# Shaping a minibinder for the bacterial UPF0235 protein A2Z13_02755

Target sequence: MTGTSAAFSVRVLPRSAREEVAGIAGDAVRIRLKAPAVENRANEALVRFLSRALGVPCGQVELLAGQRTRHKVVRIHGMSREEIFRRLGLEQPPDQAASLR

Starting binder sequence: QHEEEEEELYILILIVNALFDNVMNGEEEYEEEEEEEDEEERRRRRARRRRAMEERLMRLFERAIRLAEKYGNPRYLRYLRRKRRRFLRRLQ

A model of the two together, with the target as the first chain:
């Protein structure tokens, strides 16, 4: 039950009219957020959005990198990558290595 | 076993890519909510953060490459070595 976690790249689109998953570009999940491009607000909005979208407590959403930029890396605890992508309505790449050029 | 090790390496690569974009591609940093500083102080703070980020990226490359060598991941190793060469060239 415990010990499962998965990480993925996110590219945040701030100051959007709606908060939503906006597909994948390259290896990053595009996520629209209403929050401005201000460090704490953007990061808090992302955590809340993913918590709601995935149905996990905010404490299970961890920001690994990109605290100050649009390109972020997020880890979700307690959920596999396959389930994360499924809940976000996204197709997972067939092979993690294949996403590298 | 191999799945956990490959996942750890993949996570490191994701982090490397994020830092690489910031350092190499000039990703715009978000504004801070802190009180406004004069321009020189702002410049020094950005320079400190950039240097710290470059140091972190160097360590992450070293760790990721060691893992790729240890676990025999030639695709990841080639990818990481190529990016590291570009990063090092930028520093010099």
């Amino acid at each position: 039950m415990t010990g499962t976690s998965a990480a993925f790249s996110v590219r945040v689109l701030p100051r959007s009219a709606r908060e939503e998953v906006a597909g994948i570009a390259g290896d990053a999940v595009r996520i629209r957020l209403k929050a401005p491009a201000v460090e704490n607000r953007a990061n808090e909005a992302l955590v809340r959005f993913l918590s709601r979208a995935l149905g996990v407590p905010c404490g299970q959403v961890e920001l690994l990198a990109g605290q100050r930029t649009r390109h972020k890396v997020v880890r979700i605890h307690g959920m596999s990558r396959e389930e994360i992508f499924r809940r976000l309505g996204l197709e997972q790449p067939p092979d993690q290595a294949a996403s590298l050029r | 076993q191999h799945e956990e090790e490959e996942e750890e390496l993949y996570i490191l690569i994701l982090i490397v890519n994020a830092l690489f974009d910031n350092v190499m591609n000039g990703e715009e940093e978000y504004e801070e909510e802190e009180e406004e500083e004069d321009e020189e102080e702002r410049r020094r703070r950005r320079a400190r953060r950039r240097r710290a980020m470059e140091e972190r990226l160097m360590r992450l490359f070293e760790r990721a490459i060691r893992l790729a060598e240890k676990y025999g991941n030639p695709r990841y190793l080639r990818y990481l070595r190529r990016k590291r060469r570009r990063f090092l060239r930028r520093l010099q």

The binder has 92 residues and three helices. Helix 1 lies across the target's strands, near target A7, R11, L64 and V73. An acidic binder loop meets target residues 37–42 and 68–72, helix 2 approaches target R68, and helix 3 rests against the target's C-terminal tail.

Every structure and outcome here is computed, and none comes from a binding measurement. Each candidate carries substitutions made in the incumbent, the best design so far. Residues belong to the binder unless marked as the target's.

## Helix 1 and the target's strands

What happens with L14→Q and E27→D?

Prediction: The pair is disfavored by the calculation. In helix 1, L14 lies against target A7, F8 and V73; glutamine keeps only the last and adds a hydrogen bond to target S9. In the loop, D27 preserves the salt bridge to target R11. Neither substitution is tested alone.

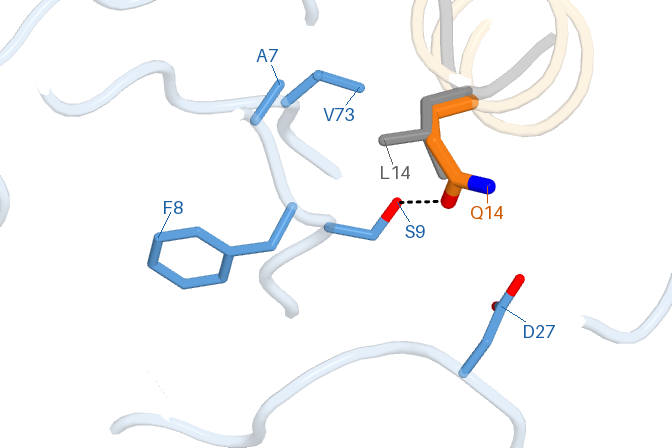
L14→Q near target A7, F8, S9 and V73, with the old side chain gray, the new one orange and target residues blue. Here and below, any dashes link polar atoms that lie close in one sampled model; the text follows the consensus of the predictions, so the two can differ.

How do L14→V and A18→S fare?

Prediction: They are strongly disfavored. The shorter valine reaches only target V73, and serine hardly meets target H71, where alanine sat. D21 also loses its bonds to target R11 and H71, suggesting that this stretch of helix 1 loosens.

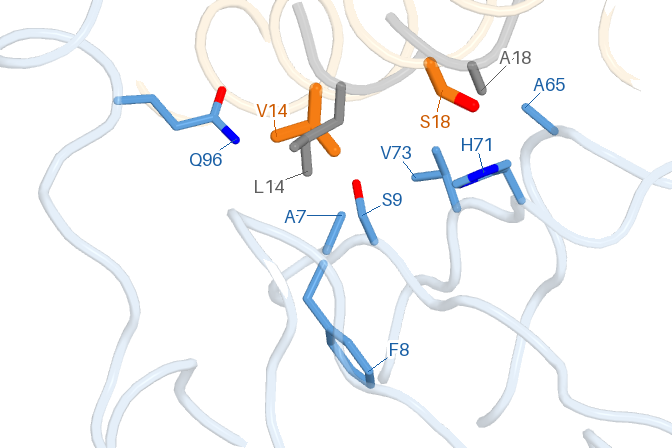
L14→V and A18→S beside target A7, F8, H71 and V73.

## The acidic loop and its neighbors

What follows from Y10→I and Y30→L?

Prediction: Modelled binding is about unchanged, and the incumbent stays. Position 10 in helix 1 keeps target Q96 but leaves target R81. In the loop, leucine covers less surface than tyrosine, yet retains target A37–E39 and the backbone hydrogen bond to target R68, which may suffice.

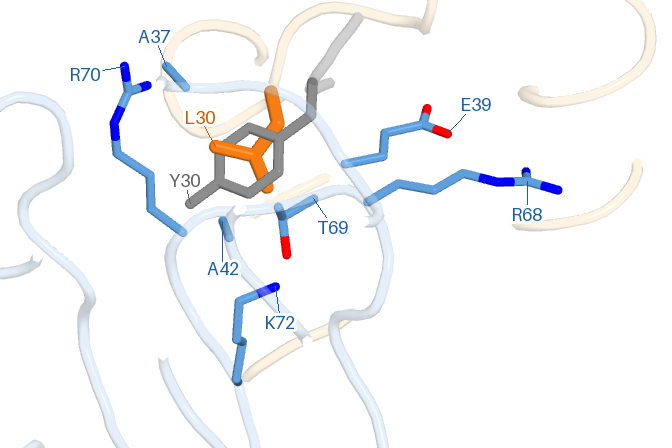
Y30→L among target A37, E39, R68 and T69.

Do E31→P, R49→Y and Y76→T shift the balance?

Prediction: The candidate comes out level and is not kept. Proline, which lacks an amide hydrogen, loses the backbone bond to target A37 but keeps that to target E39. Y49 removes a positive charge beside target R68. T76 trades contact with target A97 for hydrogen bonds to the tail's backbone.

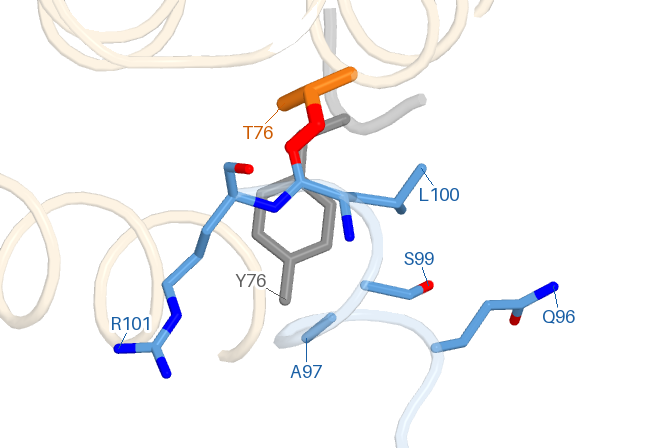
Y76→T beside target A97, L100 and R101.

What about Y30→E with E31→Q?

Prediction: The calculation sees little difference, so the incumbent remains. Tyrosine's broad packing disappears, but E30 takes over position 31's backbone bonds to target A37 and E39, while E29 settles against target A37–E39. The loop apparently compensates by sliding one residue along.

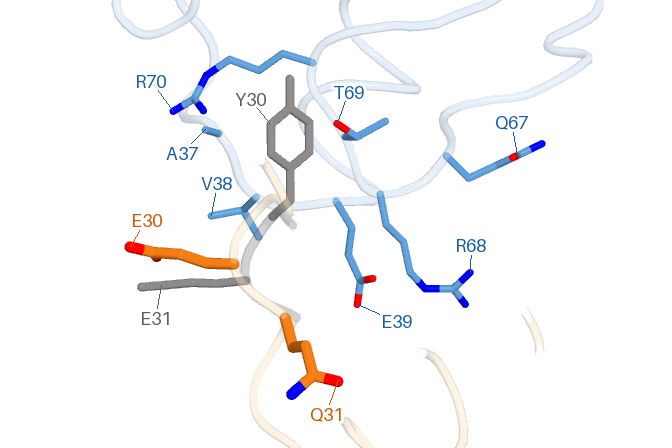
Y30→E and E31→Q near target A37, V38, E39 and R68.

## The helical faces and the loop

How does the site respond to L14→Y and N22→M?

Prediction: These helix 1 substitutions are predicted to impair binding. Tyrosine retains leucine's contacts and hydrogen-bonds to target R81, while M22 stays against target T69. E7 loses its salt bridge to target R81, so the new bond may displace a more useful one.

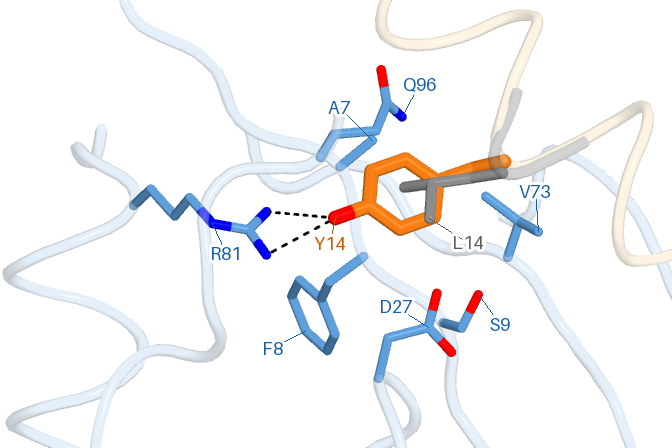
L14→Y with target A7, F8, V73 and R81.

What do D21→Q and Y79→F do?

Prediction: The calculation disfavors them. Neutral glutamine gives up aspartate's salt bridge to target R11 and hydrogen bond to target H71. In helix 3, F79 keeps target L100 and adds target R101, making the loss at position 21 the likelier cause.

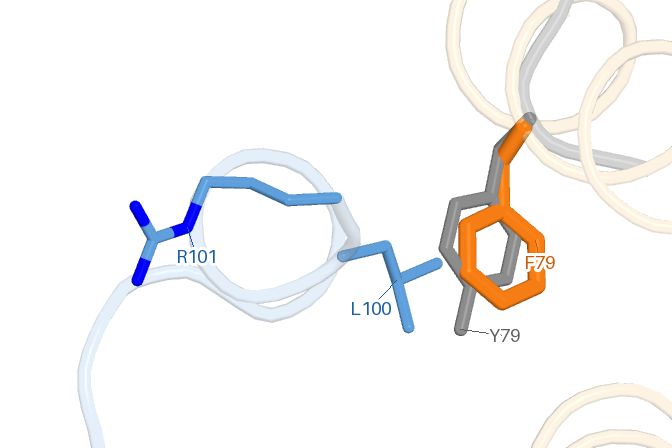
Y79→F beside target L100 and R101.

Where do I15→Q, E33→Y and Y76→F lead?

Prediction: This combination is disfavored. Isoleucine covers a nonpolar patch formed by target L64, A65 and V73, whereas polar glutamine touches only the alanine. Y33 loses both target V38 and the salt bridge to target R41. Either loss could matter; F76 preserves the packing on the tail.

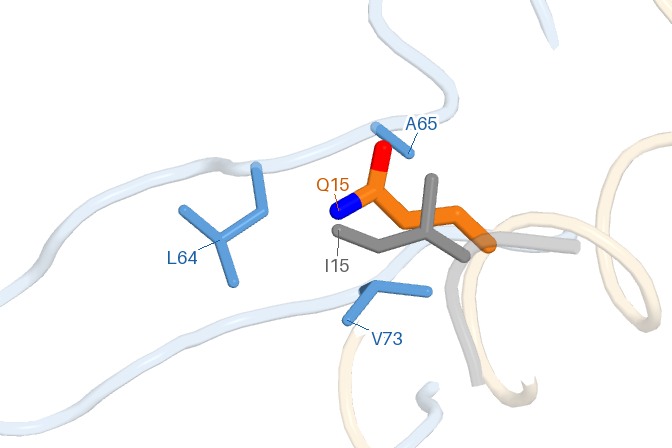
I15→Q against target L64, A65 and V73.

What results from L14→N, I15→M and Y30→F?

Prediction: The trio is predicted to improve binding and becomes the incumbent. N14 leaves target A7 and F8 but keeps target V73 and hydrogen-bonds to target Q96, which Y10 and I13 also engage. Flexible, nonpolar M15 covers the same patch as isoleucine. F30 keeps most of tyrosine's contacts, exchanging target K72 for target P14. No single substitution can take the credit.

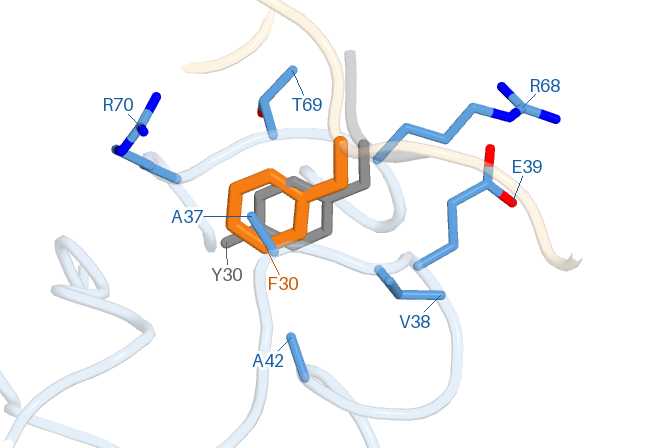
Y30→F among target A37, V38, E39, A42 and R68.

## The loop and helix 2

How do D21→E, E27→N and E33→I compare?

Prediction: They are strongly disfavored by the calculation. E21 retains aspartate's bonds, but N27 loses the salt bridge to target R11, and I33 only grazes target V38. Although E28 picks up target R11, E31 loses its backbone bond to target E39, suggesting a poorly seated loop.

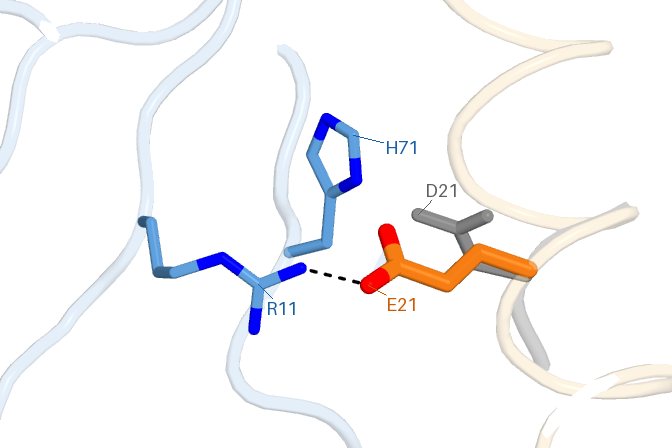
D21→E beside target R11 and H71.

What is the effect of E4→F, F30→M and R56→L?

Prediction: A large loss of binding is expected. Position 4 makes no lasting contact either way, and methionine preserves most of the ring's neighbors. In helix 2, leucine cannot replace arginine's hydrogen bond to the backbone of target L64. These contacts do not readily explain so large a drop.

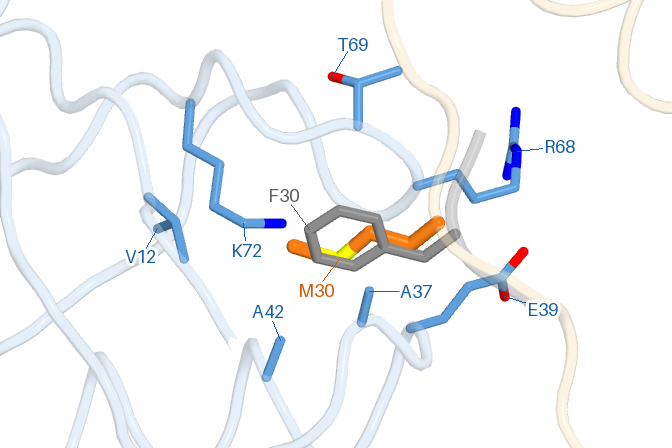
F30→M among target V12, A37, E39 and R68.

How does a candidate with E29→I, F30→D and R49→Y perform?

Prediction: The calculation disfavors it heavily. Small, charged D30 touches only target A37, and I29 largely withdraws from target R68. Y49 forfeits a salt bridge to target E39. Unlike the earlier E30 candidate, this one has no neighbor taking over the ring's packing, which may explain the difference.

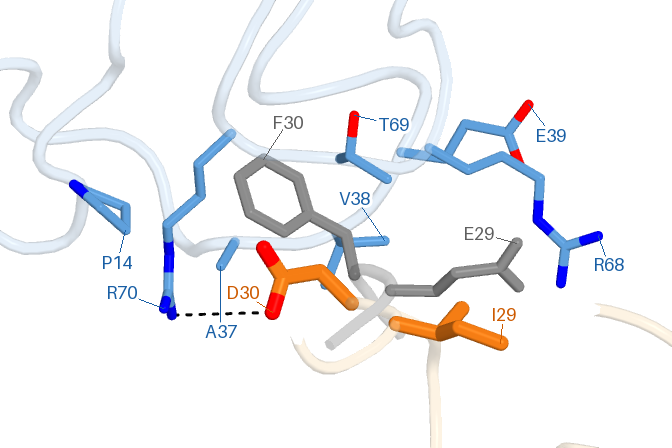
F30→D and E29→I near target P14, A37 and R68.

And R49→Y paired with K83→S?

Prediction: The pair is predicted to impair binding. Tyrosine stays against target R68 but loses the salt bridge to target E39, while position 83 has no stable target partner. That bridge was absent from the starting design, perhaps explaining why an earlier candidate tolerated Y49.

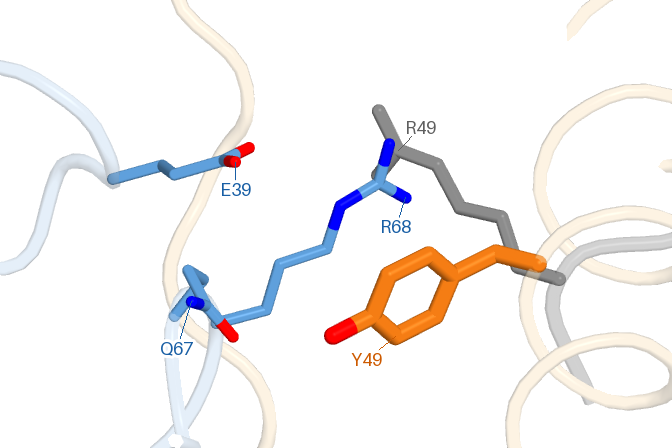
R49→Y beside target E39, Q67 and R68.

## Around the strands and the target's tail

What comes of I11→T and F20→Y?

Prediction: This candidate is favored by the calculation and takes over as incumbent. The smaller, more polar T11 still touches target A7, and neither ring at position 20 holds a target contact. N14 gains a hydrogen bond to target S9, but disfavored candidates made it too, so the contacts leave the gain unexplained.

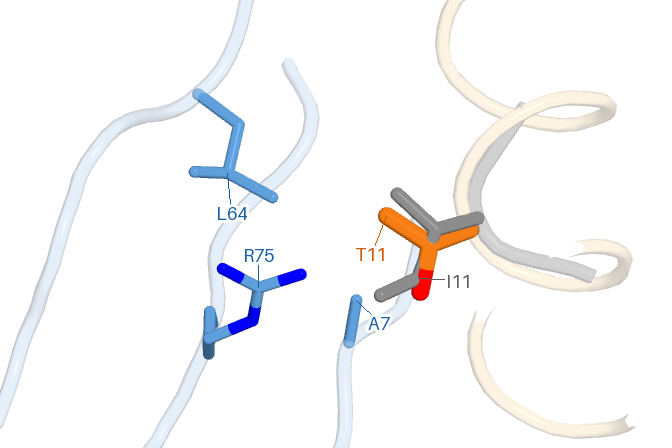
I11→T near target A7, L64 and R75.

How are Y10→R and E27→V received?

Prediction: Together they are disfavored. R10 keeps tyrosine's contacts but places a positive charge beside target R81. V27 still touches target T69 but cannot pair with target R11 and R70. Both plausibly worsen the match to these basic surfaces.

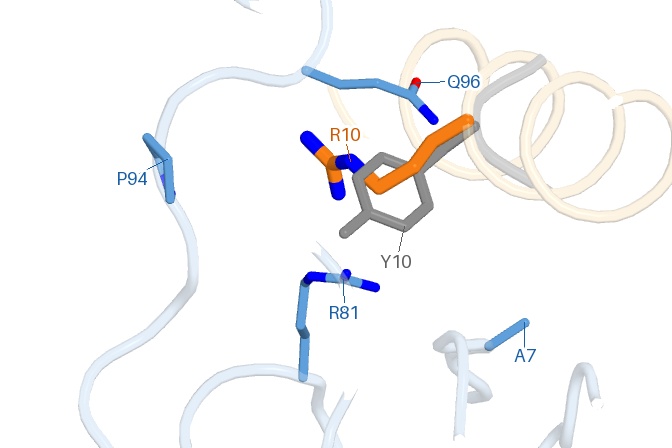
Y10→R beside target R81 and Q96.

What changes with Y10→F, F30→G and R82→K?

Prediction: They are predicted to impair binding greatly. Glycine has no side chain to replace the ring, and E29 moves in only partly. F10 loses the backbone hydrogen bond to target Q96, and K82 in helix 3 releases target R101. Loop and tail contacts thus seem to suffer together.

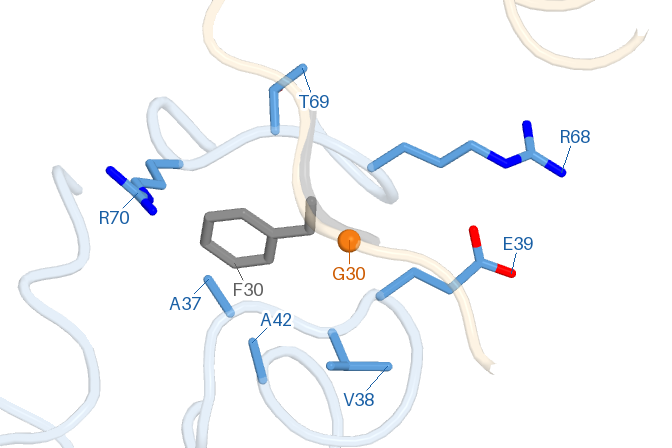
F30→G among target A37, E39, R68 and T69.

How does the interface take M15→F and R82→W?

Prediction: The calculation strongly disfavors the pair. F15 meets the same nonpolar patch as methionine, while W82 loses the hydrogen bond to the backbone of target R101. Salt bridges from E29 and R49 also vanish, so the bulky rings may shift the binder's seating.

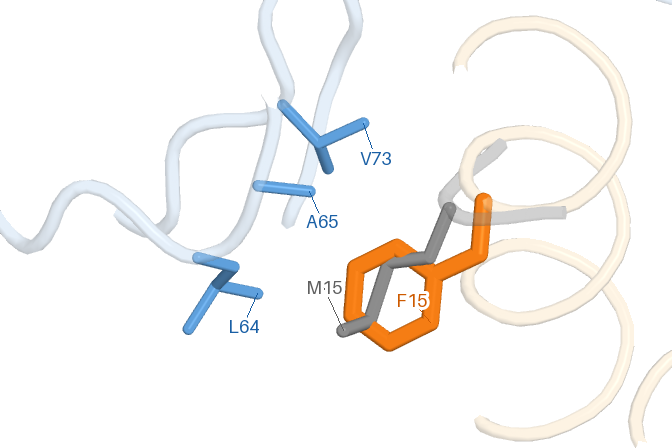
M15→F against target L64, A65 and V73.

What happens under E7→I, L19→R and R75→Y?

Prediction: The candidate is sharply disfavored. It cannot be placed reliably on the target, so its new contacts are unknown. In the incumbent, E7 bonds to target R81 and A7, R75 bonds to the backbone of target A97, and L19 grazes target A65. Losing polar anchors or adding charge near the nonpolar patch could be responsible.

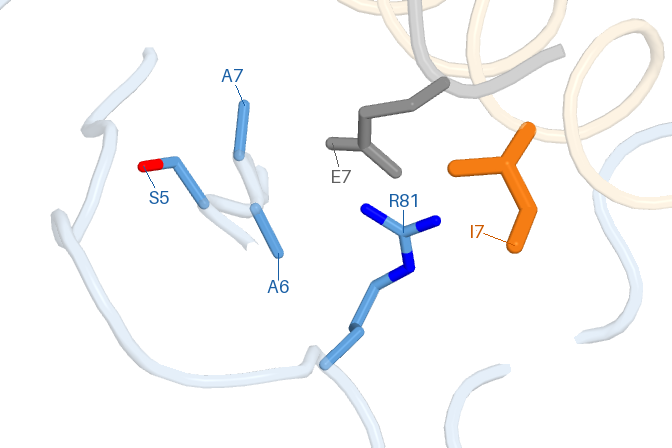
E7→I, laid onto the incumbent's pose, near target S5, A6, A7 and R81.

Do E28→K and R56→W make a difference?

Prediction: Computed binding stays about the same, and neither is carried forward. Position 28 only brushes the target with either charge. W56 exchanges the backbone bond to target L64 for packing against target A65. R49 also loses its bridge to target E39, so neither bond appears indispensable.

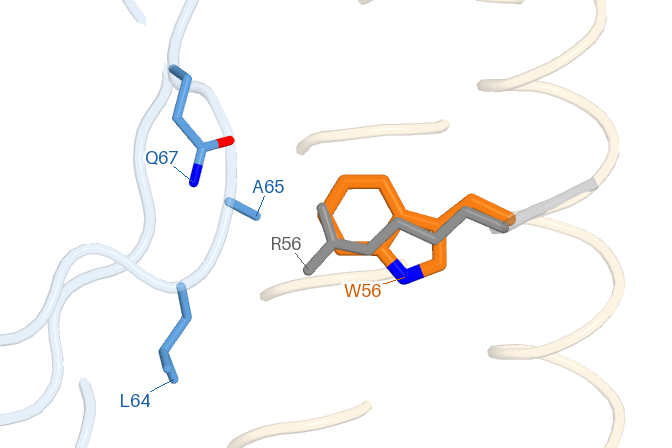
R56→W near target L64, A65 and Q67.

## The whole interface

The best design combines I11→T, L14→N, I15→M, F20→Y and Y30→F. The calculation favors it strongly over the start and models its interface with confidence.

Final binder sequence: QHEEEEEELYTLINMVNALYDNVMNGEEEFEEEEEEEDEEERRRRRARRRRAMEERLMRLFERAIRLAEKYGNPRYLRYLRRKRRRFLRRLQ

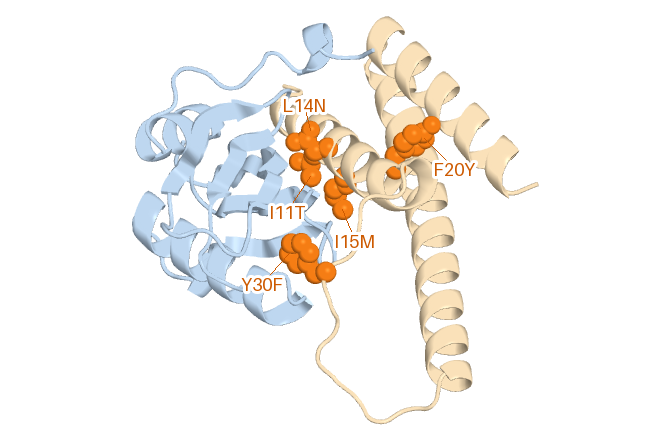
The final complex, with the target pale blue, the binder pale orange and side chains that differ from the start as orange spheres.

Because substitutions came in groups, the preferences of individual positions are inferences. Along helix 1, the predictions favor a nonpolar, non-aromatic side chain at 15 against target L64, A65 and V73. Asparagine suits position 14 in the company of M15 and F30, while candidates with glutamine, valine or tyrosine there fare worse. Acids at 7, 21 and 27 complement target R81, R11 and R70.

In the loop, the predictions favor phenylalanine at 30, between target residues 37–42 and 68–70, with backbone hydrogen bonds on both sides. Leucine, or glutamate with a shifted loop, is tolerated in the starting background. On helix 3, Y76 and Y79 cover target L100, while R75 and R82 bond to the tail's backbone.

The predictions argue against removing the anchoring acids, placing positive charge beside target R81, putting glutamine or phenylalanine at 15, and replacing F30 with methionine, aspartate or glycine.